Scientist: This site on a VRR-NUC domain-containing protein mixes aliphatic and aromatic side chains with polar groups and lysines. How does a helical minibinder of 92 residues cover the greasy parts while accommodating the polar ones?

The target is: MSRADLNQSEIVRALRAVGATVHITSQVGGGFPDLVCAISGKNYLIEIKNKDARGKLSTSQLIFRDKWKGKVHVVETVDEALKVIGVNV

The starting binder is: GEEEEEEEEEAKLEVEELIELMQIILQMIKEEFGDDEVEKALIKDMKKKIEEFKDKFKKIDKKKNALEQYKALKEEIMAYIKEVFQAIMNSP

A model of the two together, with the target as the first chain:
Amino acid sequence: MSRADLNQSEIVRALRAVGATVHITSQVGGGFPDLVCAISGKNYLIEIKNKDARGKLSTSQLIFRDKWKGKVHVVETVDEALKVIGVNV
Amino acid sequence: GEEEEEEEEEAKLEVEELIELMQIILQMIKEEFGDDEVEKALIKDMKKKIEEFKDKFKKIDKKKNALEQYKALKEEIMAYIKEVFQAIMNSP
């Protein structure tokens, strides 16, 4: 299990612990975000920064963000992810 | 035996999770694109596909080859999800 996989696991666990439904969507590919998160009647797209990419999004991820009219939340840490869904950290 | 029942139950849950994911994606698309004519066609197609997948899912339960059918349905749903995002990526 890579370090990136461990970071994703920690973020997913934290989001689920505060009551969010979290779907891991990394296998969808094509620049689609890593996570689909739902809580309190709101839905969120979350992209996790990859240390191998030094916190940069791929070309496909940038294109998806341009086409998606809503917000794609880019996070690196558990605290950043929790802030996305409105949890004070 | 008991391992096969666990595999079948896990495959069943995975299909349920993918159907839930489709519903969440549909809701997000409706919220972000609801007035766009191109996305109206996508929304209509997604609603139809979700109902088709739910119907297929219901018909699998307790069949002799349920594990194989859940796995095949999982692949079909994932392929459709990828098509939805290709449609978004290719939109003007």

Colleague: None of these binders has been made or assayed, so all structures and effects on binding are predictions. At the start, the binder's first helix lies across target strands bearing His23, Val36, Asn43 and Leu45. Its third helix meets the target's Val28, Phe32 and Phe64, and both reach the target's Trp68.

Scientist: Consider p.Glu20Val + p.Lys82Arg in the binder. Does the pair raise, lower or preserve binding?

Colleague: It lowers predicted binding, so the starting design stays. In the first helix, Val20 only grazes the target's His23, with which Glu20 makes a hydrogen bond. In the third, Arg82 trades contact with the target's Val28 for hydrogen bonds to the backbone there and at Gln27. This design cannot separate the two effects.

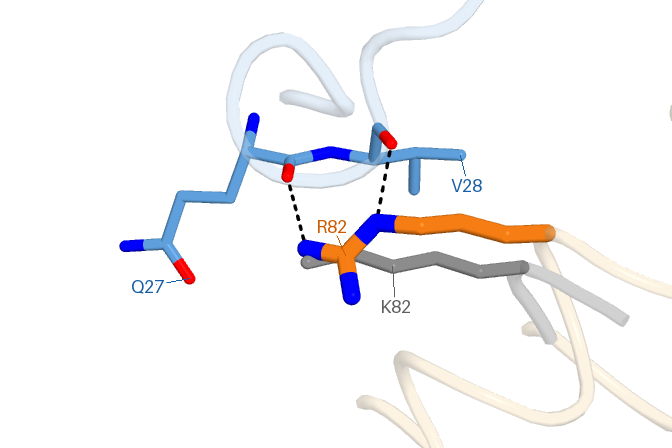
The p.Lys82Arg edit beside target Gln27 and Val28, with the old side chain gray, the new one orange and target residues blue. Dashes in these pictures mark polar contacts in a single prediction; a bond that most other predictions lack is treated as absent in the text.

Scientist: Suppose p.Glu20Ile + p.Met89Ala were present. Would this become a poorer binder?

Colleague: Yes, a far poorer one by prediction, with no reliable placement on the target. Isoleucine cannot hydrogen-bond to the target's His23, and alanine is probably too short to replace Met89 against the target's Ile63 and Phe64. Either edit, or both, could be responsible.

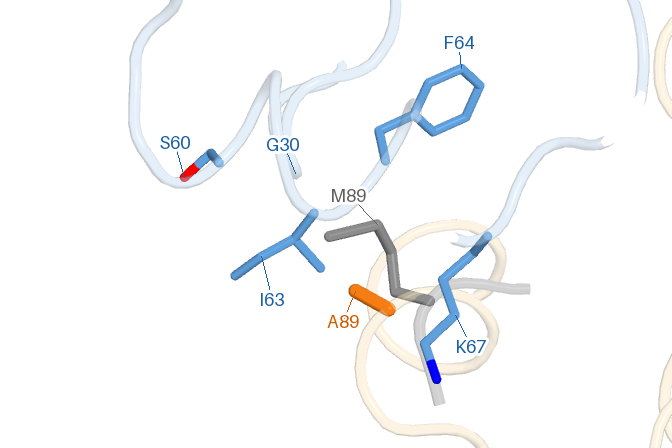
The p.Met89Ala edit near target Ser60, Ile63, Phe64 and Lys67.

Scientist: What's the likely effect of p.Ile81Lys?

Colleague: Likely a large loss in binding, again without a trustworthy bound arrangement. Ile81, in the binder's third helix, rests on the target's Val28. Lysine presumably brings a charge that needs water or a polar partner into a nonpolar contact.

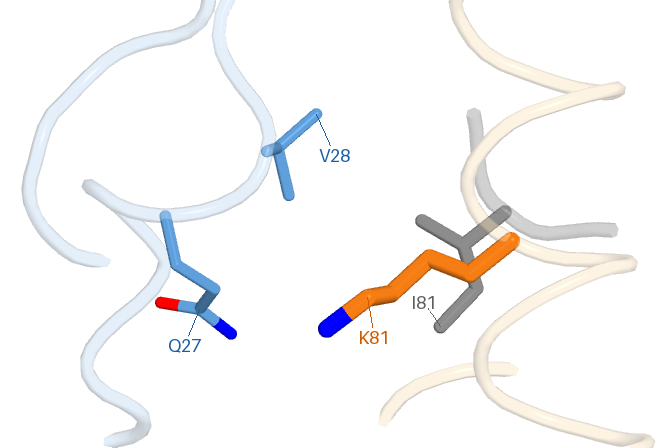
The p.Ile81Lys edit beside target Gln27 and Val28.

Scientist: Take p.Glu32His. Does binding rise, fall or hold?

Colleague: It rises in the prediction, making this the best design so far. Glu32, late in the binder's first helix, touches the target's Trp68, Lys69 and Gly70 and hydrogen-bonds to the Gly70 backbone. His32 keeps only the packing against Lys69 and Gly70. Meanwhile, the binder's Glu39 gains a salt bridge to Lys69, and its Ile88 reaches the target's Lys67. A ring may suit this loop while leaving the lysine available to another acid.

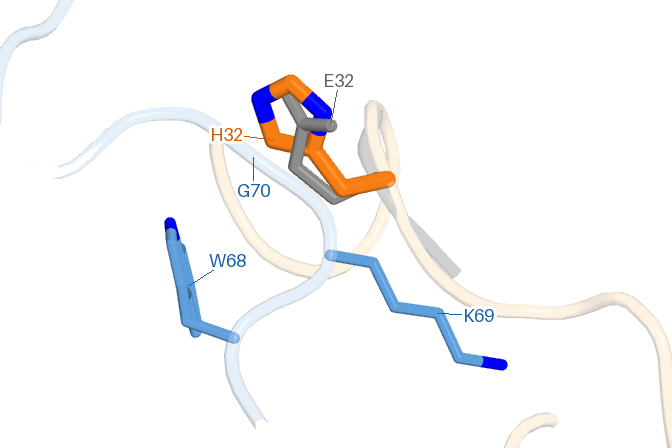
The p.Glu32His edit beside target Trp68, Lys69 and Gly70.

Scientist: With His32 kept, would p.Ile88Leu make a poorer binder?

Colleague: Yes, a much poorer one is predicted. Ile88, in the third helix, lies against the target's Lys67 and Trp68, while leucine hardly reaches them. The binder's Met89 also shifts from the target's Ile63 to Lys67, and its Glu20 loses the hydrogen bond to His23. These isomers branch at different carbons, so shape seems to matter beyond greasiness.

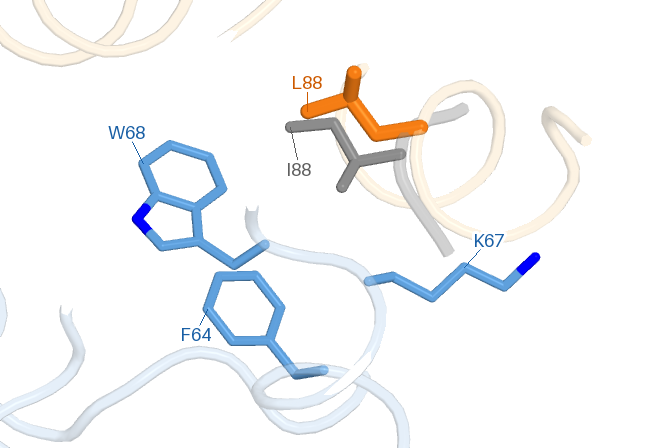
The p.Ile88Leu edit near target Phe64, Lys67 and Trp68.

Scientist: What would you expect from p.Met89Phe?

Colleague: A large loss in predicted binding. Phenylalanine keeps the target's Phe64 but exchanges Ile63 for Lys67. Along the same binder helix, Ile81 and Lys82 lose the target's Val28, and Ile88 loses Lys67. The rigid ring may displace a helix that flexible methionine lets settle.

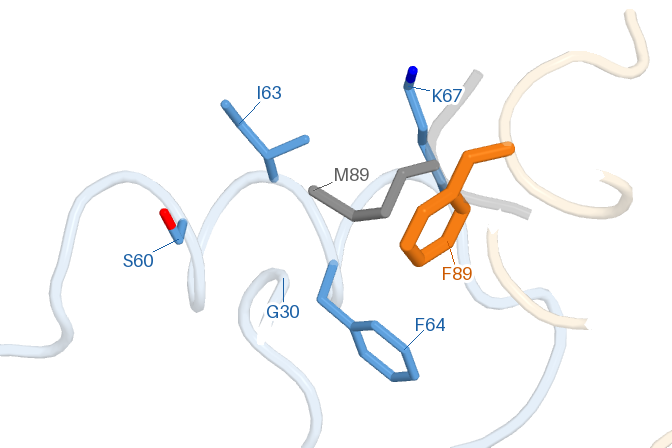
The p.Met89Phe edit near target Ser60, Ile63, Phe64 and Lys67.

Scientist: Consider p.Glu20Ser. Does it raise, lower or preserve binding?

Colleague: It preserves predicted binding, and the best design so far keeps Glu20. Serine only brushes the target's His23, giving up glutamate's packing and hydrogen bond. That bond therefore looks dispensable, and its absence alone is a weak explanation for the earlier losses.

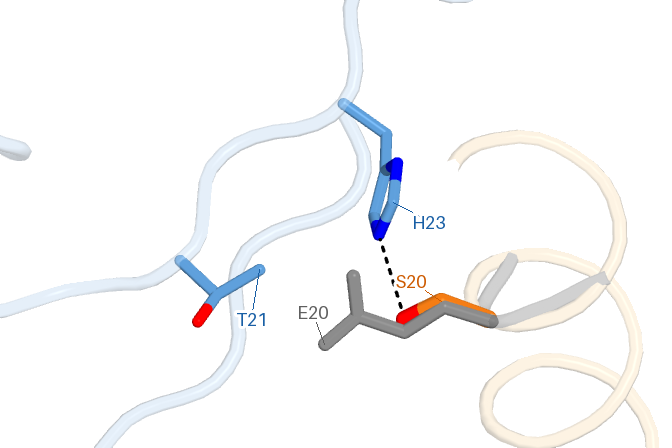
The p.Glu20Ser edit near target Thr21 and His23.

Scientist: Suppose p.Leu21Ala + p.Met78Ile were present. Would binding suffer?

Colleague: Yes, severely, according to the prediction. Leu21, in the first helix, spans the target's His23, Thr25 and Val36, whereas alanine retains only His23. Position 78, in the third helix, has only faint contact with the target's Val28 before and after. The binder's Phe85 loses Val28 and its Met89 loses Phe64, but this pair cannot tell us which edit does the damage.

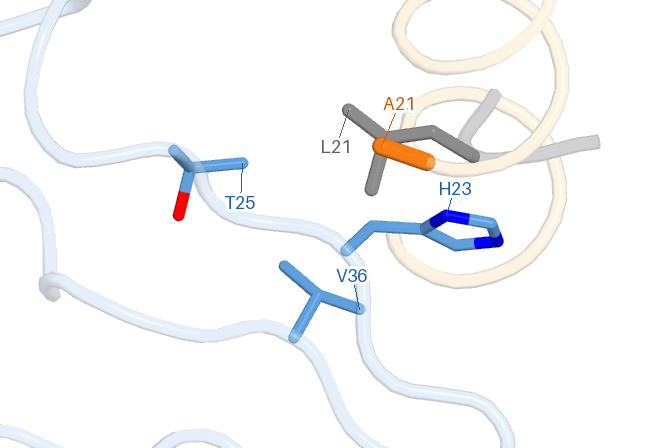
The p.Leu21Ala edit near target His23, Thr25 and Val36.

Scientist: What's the likely effect of p.Leu21Ala alone?

Colleague: Likely a large loss as well, so this edit is enough by itself. Contact with the target's Thr25 and Val36 disappears again. The binder's Ile25 picks up the target's Phe32 and Val36, but its Lys82 and Phe85 leave Val28. Leucine's bulk seems to help seat both helices.

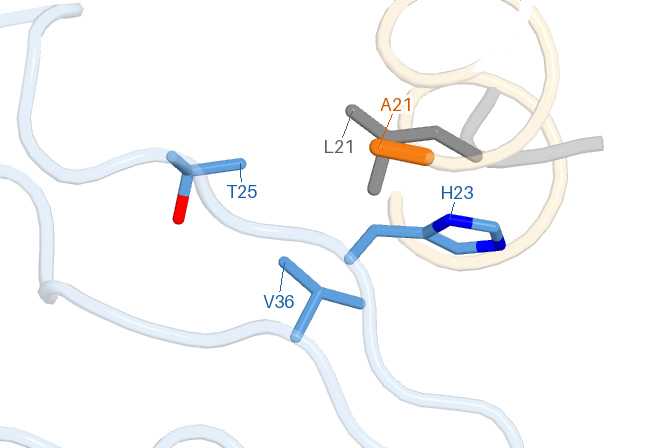
The p.Leu21Ala edit alone, near target His23, Thr25 and Val36.

Scientist: Now consider p.Phe33Tyr. Is binding raised, lowered or preserved?

Colleague: Raised, in the prediction, and this becomes the best design so far. In the loop after the binder's first helix, the ring still lies against the target's Trp68 and Lys69, and tyrosine adds a hydrogen bond to the Lys69 backbone. Some packing shifts in the third helix, but the plausible benefit is a hydroxyl finding a polar partner while the aromatic contact survives.

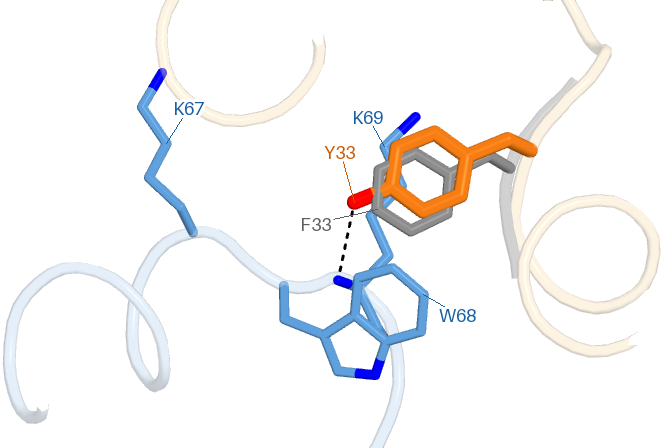
The p.Phe33Tyr edit beside target Lys67, Trp68 and Lys69.

Scientist: Building on His32 and Tyr33, would p.Leu21Phe + p.Tyr33Glu give a poorer binder?

Colleague: Yes, a far poorer one is expected. Phe21 keeps the target's Thr25 and Val36 and exchanges His23 for Phe32. Glu33 makes no lasting contact, giving up tyrosine's packing and hydrogen bond, and the binder's Glu39 loses its salt bridge to the target's Lys69. An acid near a lysine is no guarantee of pairing, although either edit could account for the loss.

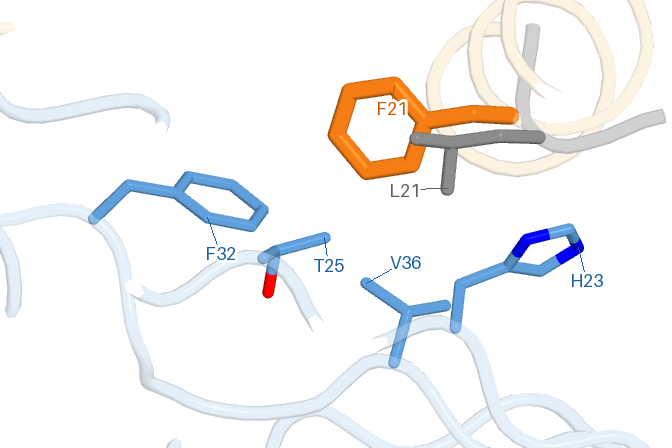
The p.Leu21Phe edit near target His23, Thr25, Phe32 and Val36.

Scientist: What's the likely effect of p.Met78Ile on its own?

Colleague: Likely a loss in binding. In the best design so far, Met78 lies against the target's Gln27 and Val28. Isoleucine merely skims Gln27, and the hydrogen bond between binder Glu20 and target His23 also goes. The shorter, branched side chain probably lacks methionine's reach.

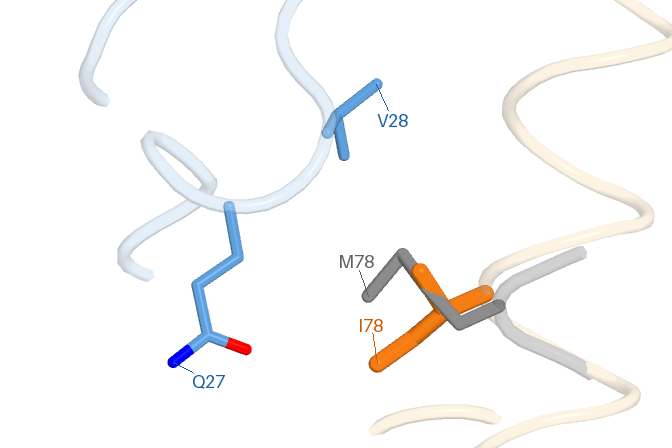
The p.Met78Ile edit beside target Gln27 and Val28.

Scientist: Consider p.Gln27Glu in the binder's first helix. Does binding go up, go down or hold?

Colleague: It is predicted to hold, and the binder keeps Gln27. Both side chains hydrogen-bond to the target's Asn43. They are similar in length and both can accept a bond from an amide, which may explain why the charge matters little.

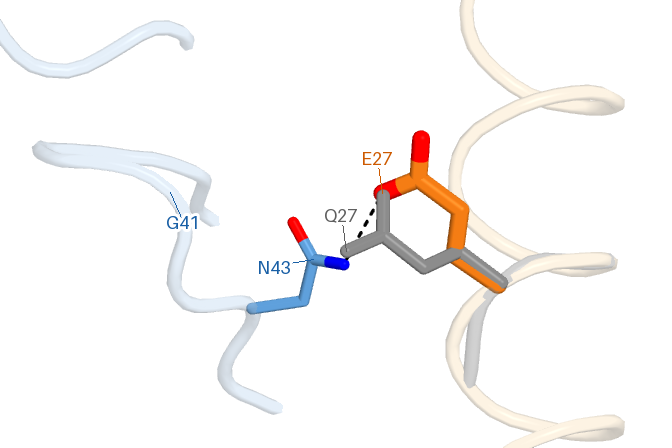
The p.Gln27Glu edit near target Gly41 and Asn43.

Scientist: Suppose p.Glu17Gly were present. Would the binder be poorer?

Colleague: No, about as good as before by prediction, so the best design so far stands. Position 17, in the first helix, is at the fringe of the target's His23 with either residue. Glycine generally destabilizes helices, but no net cost shows here.

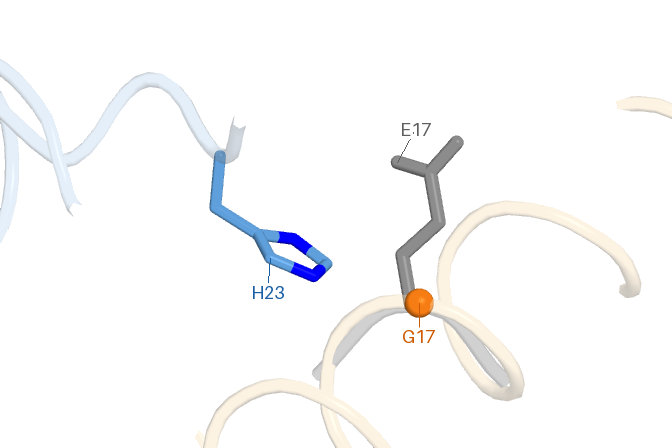
The p.Glu17Gly edit near target His23.

Scientist: What's the likely effect of p.Met28Ile?

Colleague: Likely a loss in binding. The binder's Met28 extends from the first helix across the target's Val36, Asn43, Leu45 and Trp68. Isoleucine misses Val36, and the binder's neighboring Ile29 loses Trp68, though its Phe85 gains that contact. A long, unbranched chain seems better able to span this patch.

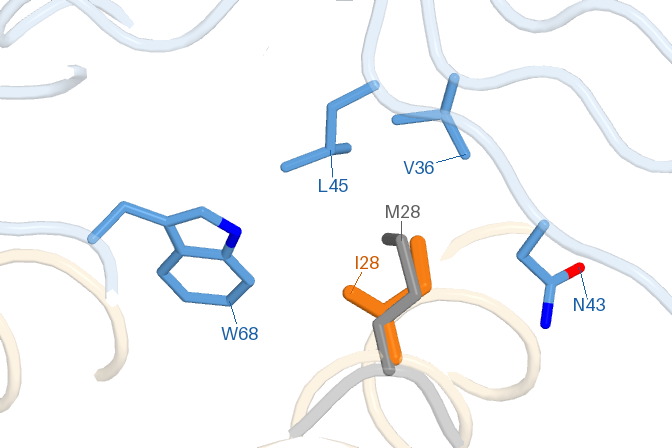
The p.Met28Ile edit among target Val36, Asn43, Leu45 and Trp68.

Scientist: Take p.Glu17Asn. Does it raise, lower or preserve binding?

Colleague: It preserves predicted binding and is not carried forward. Like glutamate and glycine, asparagine has only glancing contact with the target's His23, suggesting that this side chain contributes little.

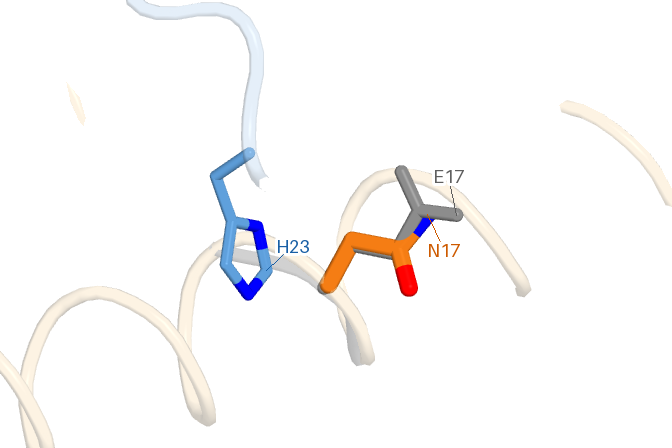
The p.Glu17Asn edit near target His23.

Scientist: Suppose p.Glu17Gly + p.Phe85Met were present. Would that be a poorer binder?

Colleague: No, a better one in the prediction, and both edits enter the best design so far. Gly17 remains peripheral. Met85, in the third helix, keeps phenylalanine's contacts with the target's Phe32 and Phe64 and adds Trp68. The binder's Met89 loses the target's Ile63, and its Ser91 loses a backbone hydrogen bond to Lys67. Since p.Glu17Gly alone changes little, methionine probably supplies the gain, perhaps by bending to fit among the aromatic rings.

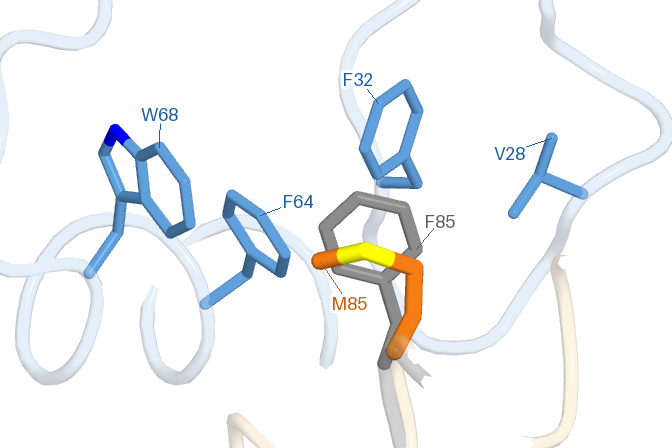
The p.Phe85Met edit near target Val28, Phe32, Phe64 and Trp68.

Scientist: On that background, what's the likely effect of p.Lys82Arg?

Colleague: Likely no real change in binding, so Lys82 stays. Arginine keeps the contact with the target's Val28 and adds hydrogen bonds to the backbone of Gln27 and Val28. These may only replace bonds to water. The result casts some suspicion on p.Glu20Val in the earlier pair, though the background differs.

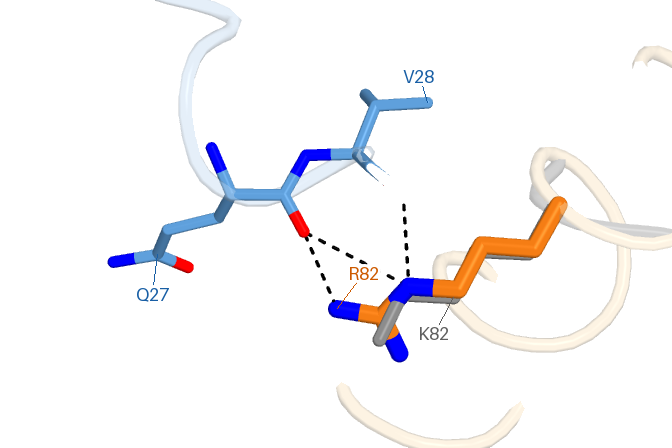
The p.Lys82Arg edit beside target Gln27 and Val28.

Scientist: Which design comes out best overall?

Colleague: The one carrying p.Glu17Gly + p.Glu32His + p.Phe33Tyr + p.Phe85Met. It is predicted to bind far better than the start, with a confidently modelled interface.

Its sequence is: GEEEEEEEEEAKLEVEGLIELMQIILQMIKEHYGDDEVEKALIKDMKKKIEEFKDKFKKIDKKKNALEQYKALKEEIMAYIKEVMQAIMNSP

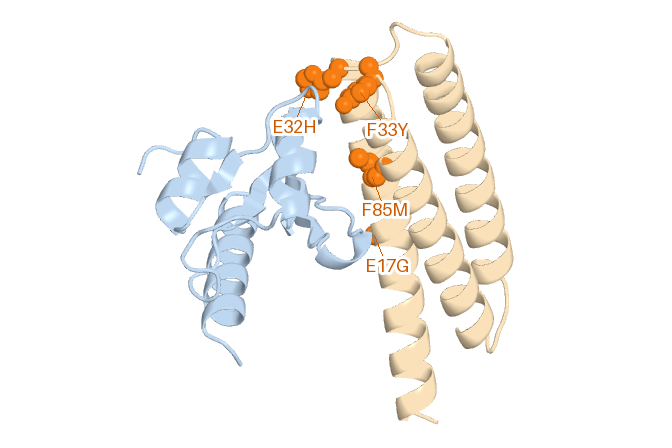
The whole final complex, with the target pale blue, the binder pale orange and side chains that differ from the start as orange spheres.

Scientist: So what does this target want from a binder?

Colleague: The predictions favor closely fitted nonpolar side chains on two helices. On the binder's first helix, that means leucine at 21 and methionine at 28, both reaching the target's Val36. On the third, it means methionine at 78 and isoleucine at 81 against the target's Val28, then methionine at 85, isoleucine at 88 and methionine at 89 around the target's Phe32, Phe64 and Trp68.

Along the target loop from Trp68 to Gly70, they favor histidine at binder position 32 and tyrosine at 33, with the binder's Glu39 paired with the target's Lys69. There is more freedom at binder positions 17, 20, 27 and 82, which tolerate the polar replacements tried singly.

The predictions argue against shrinking the binder's Leu21, putting a positive charge at 81, replacing methionine with isoleucine at 28 or 78, moving the branch at 88, or installing phenylalanine at 89. Even between hydrophobic residues, reach and shape appear to decide the fit.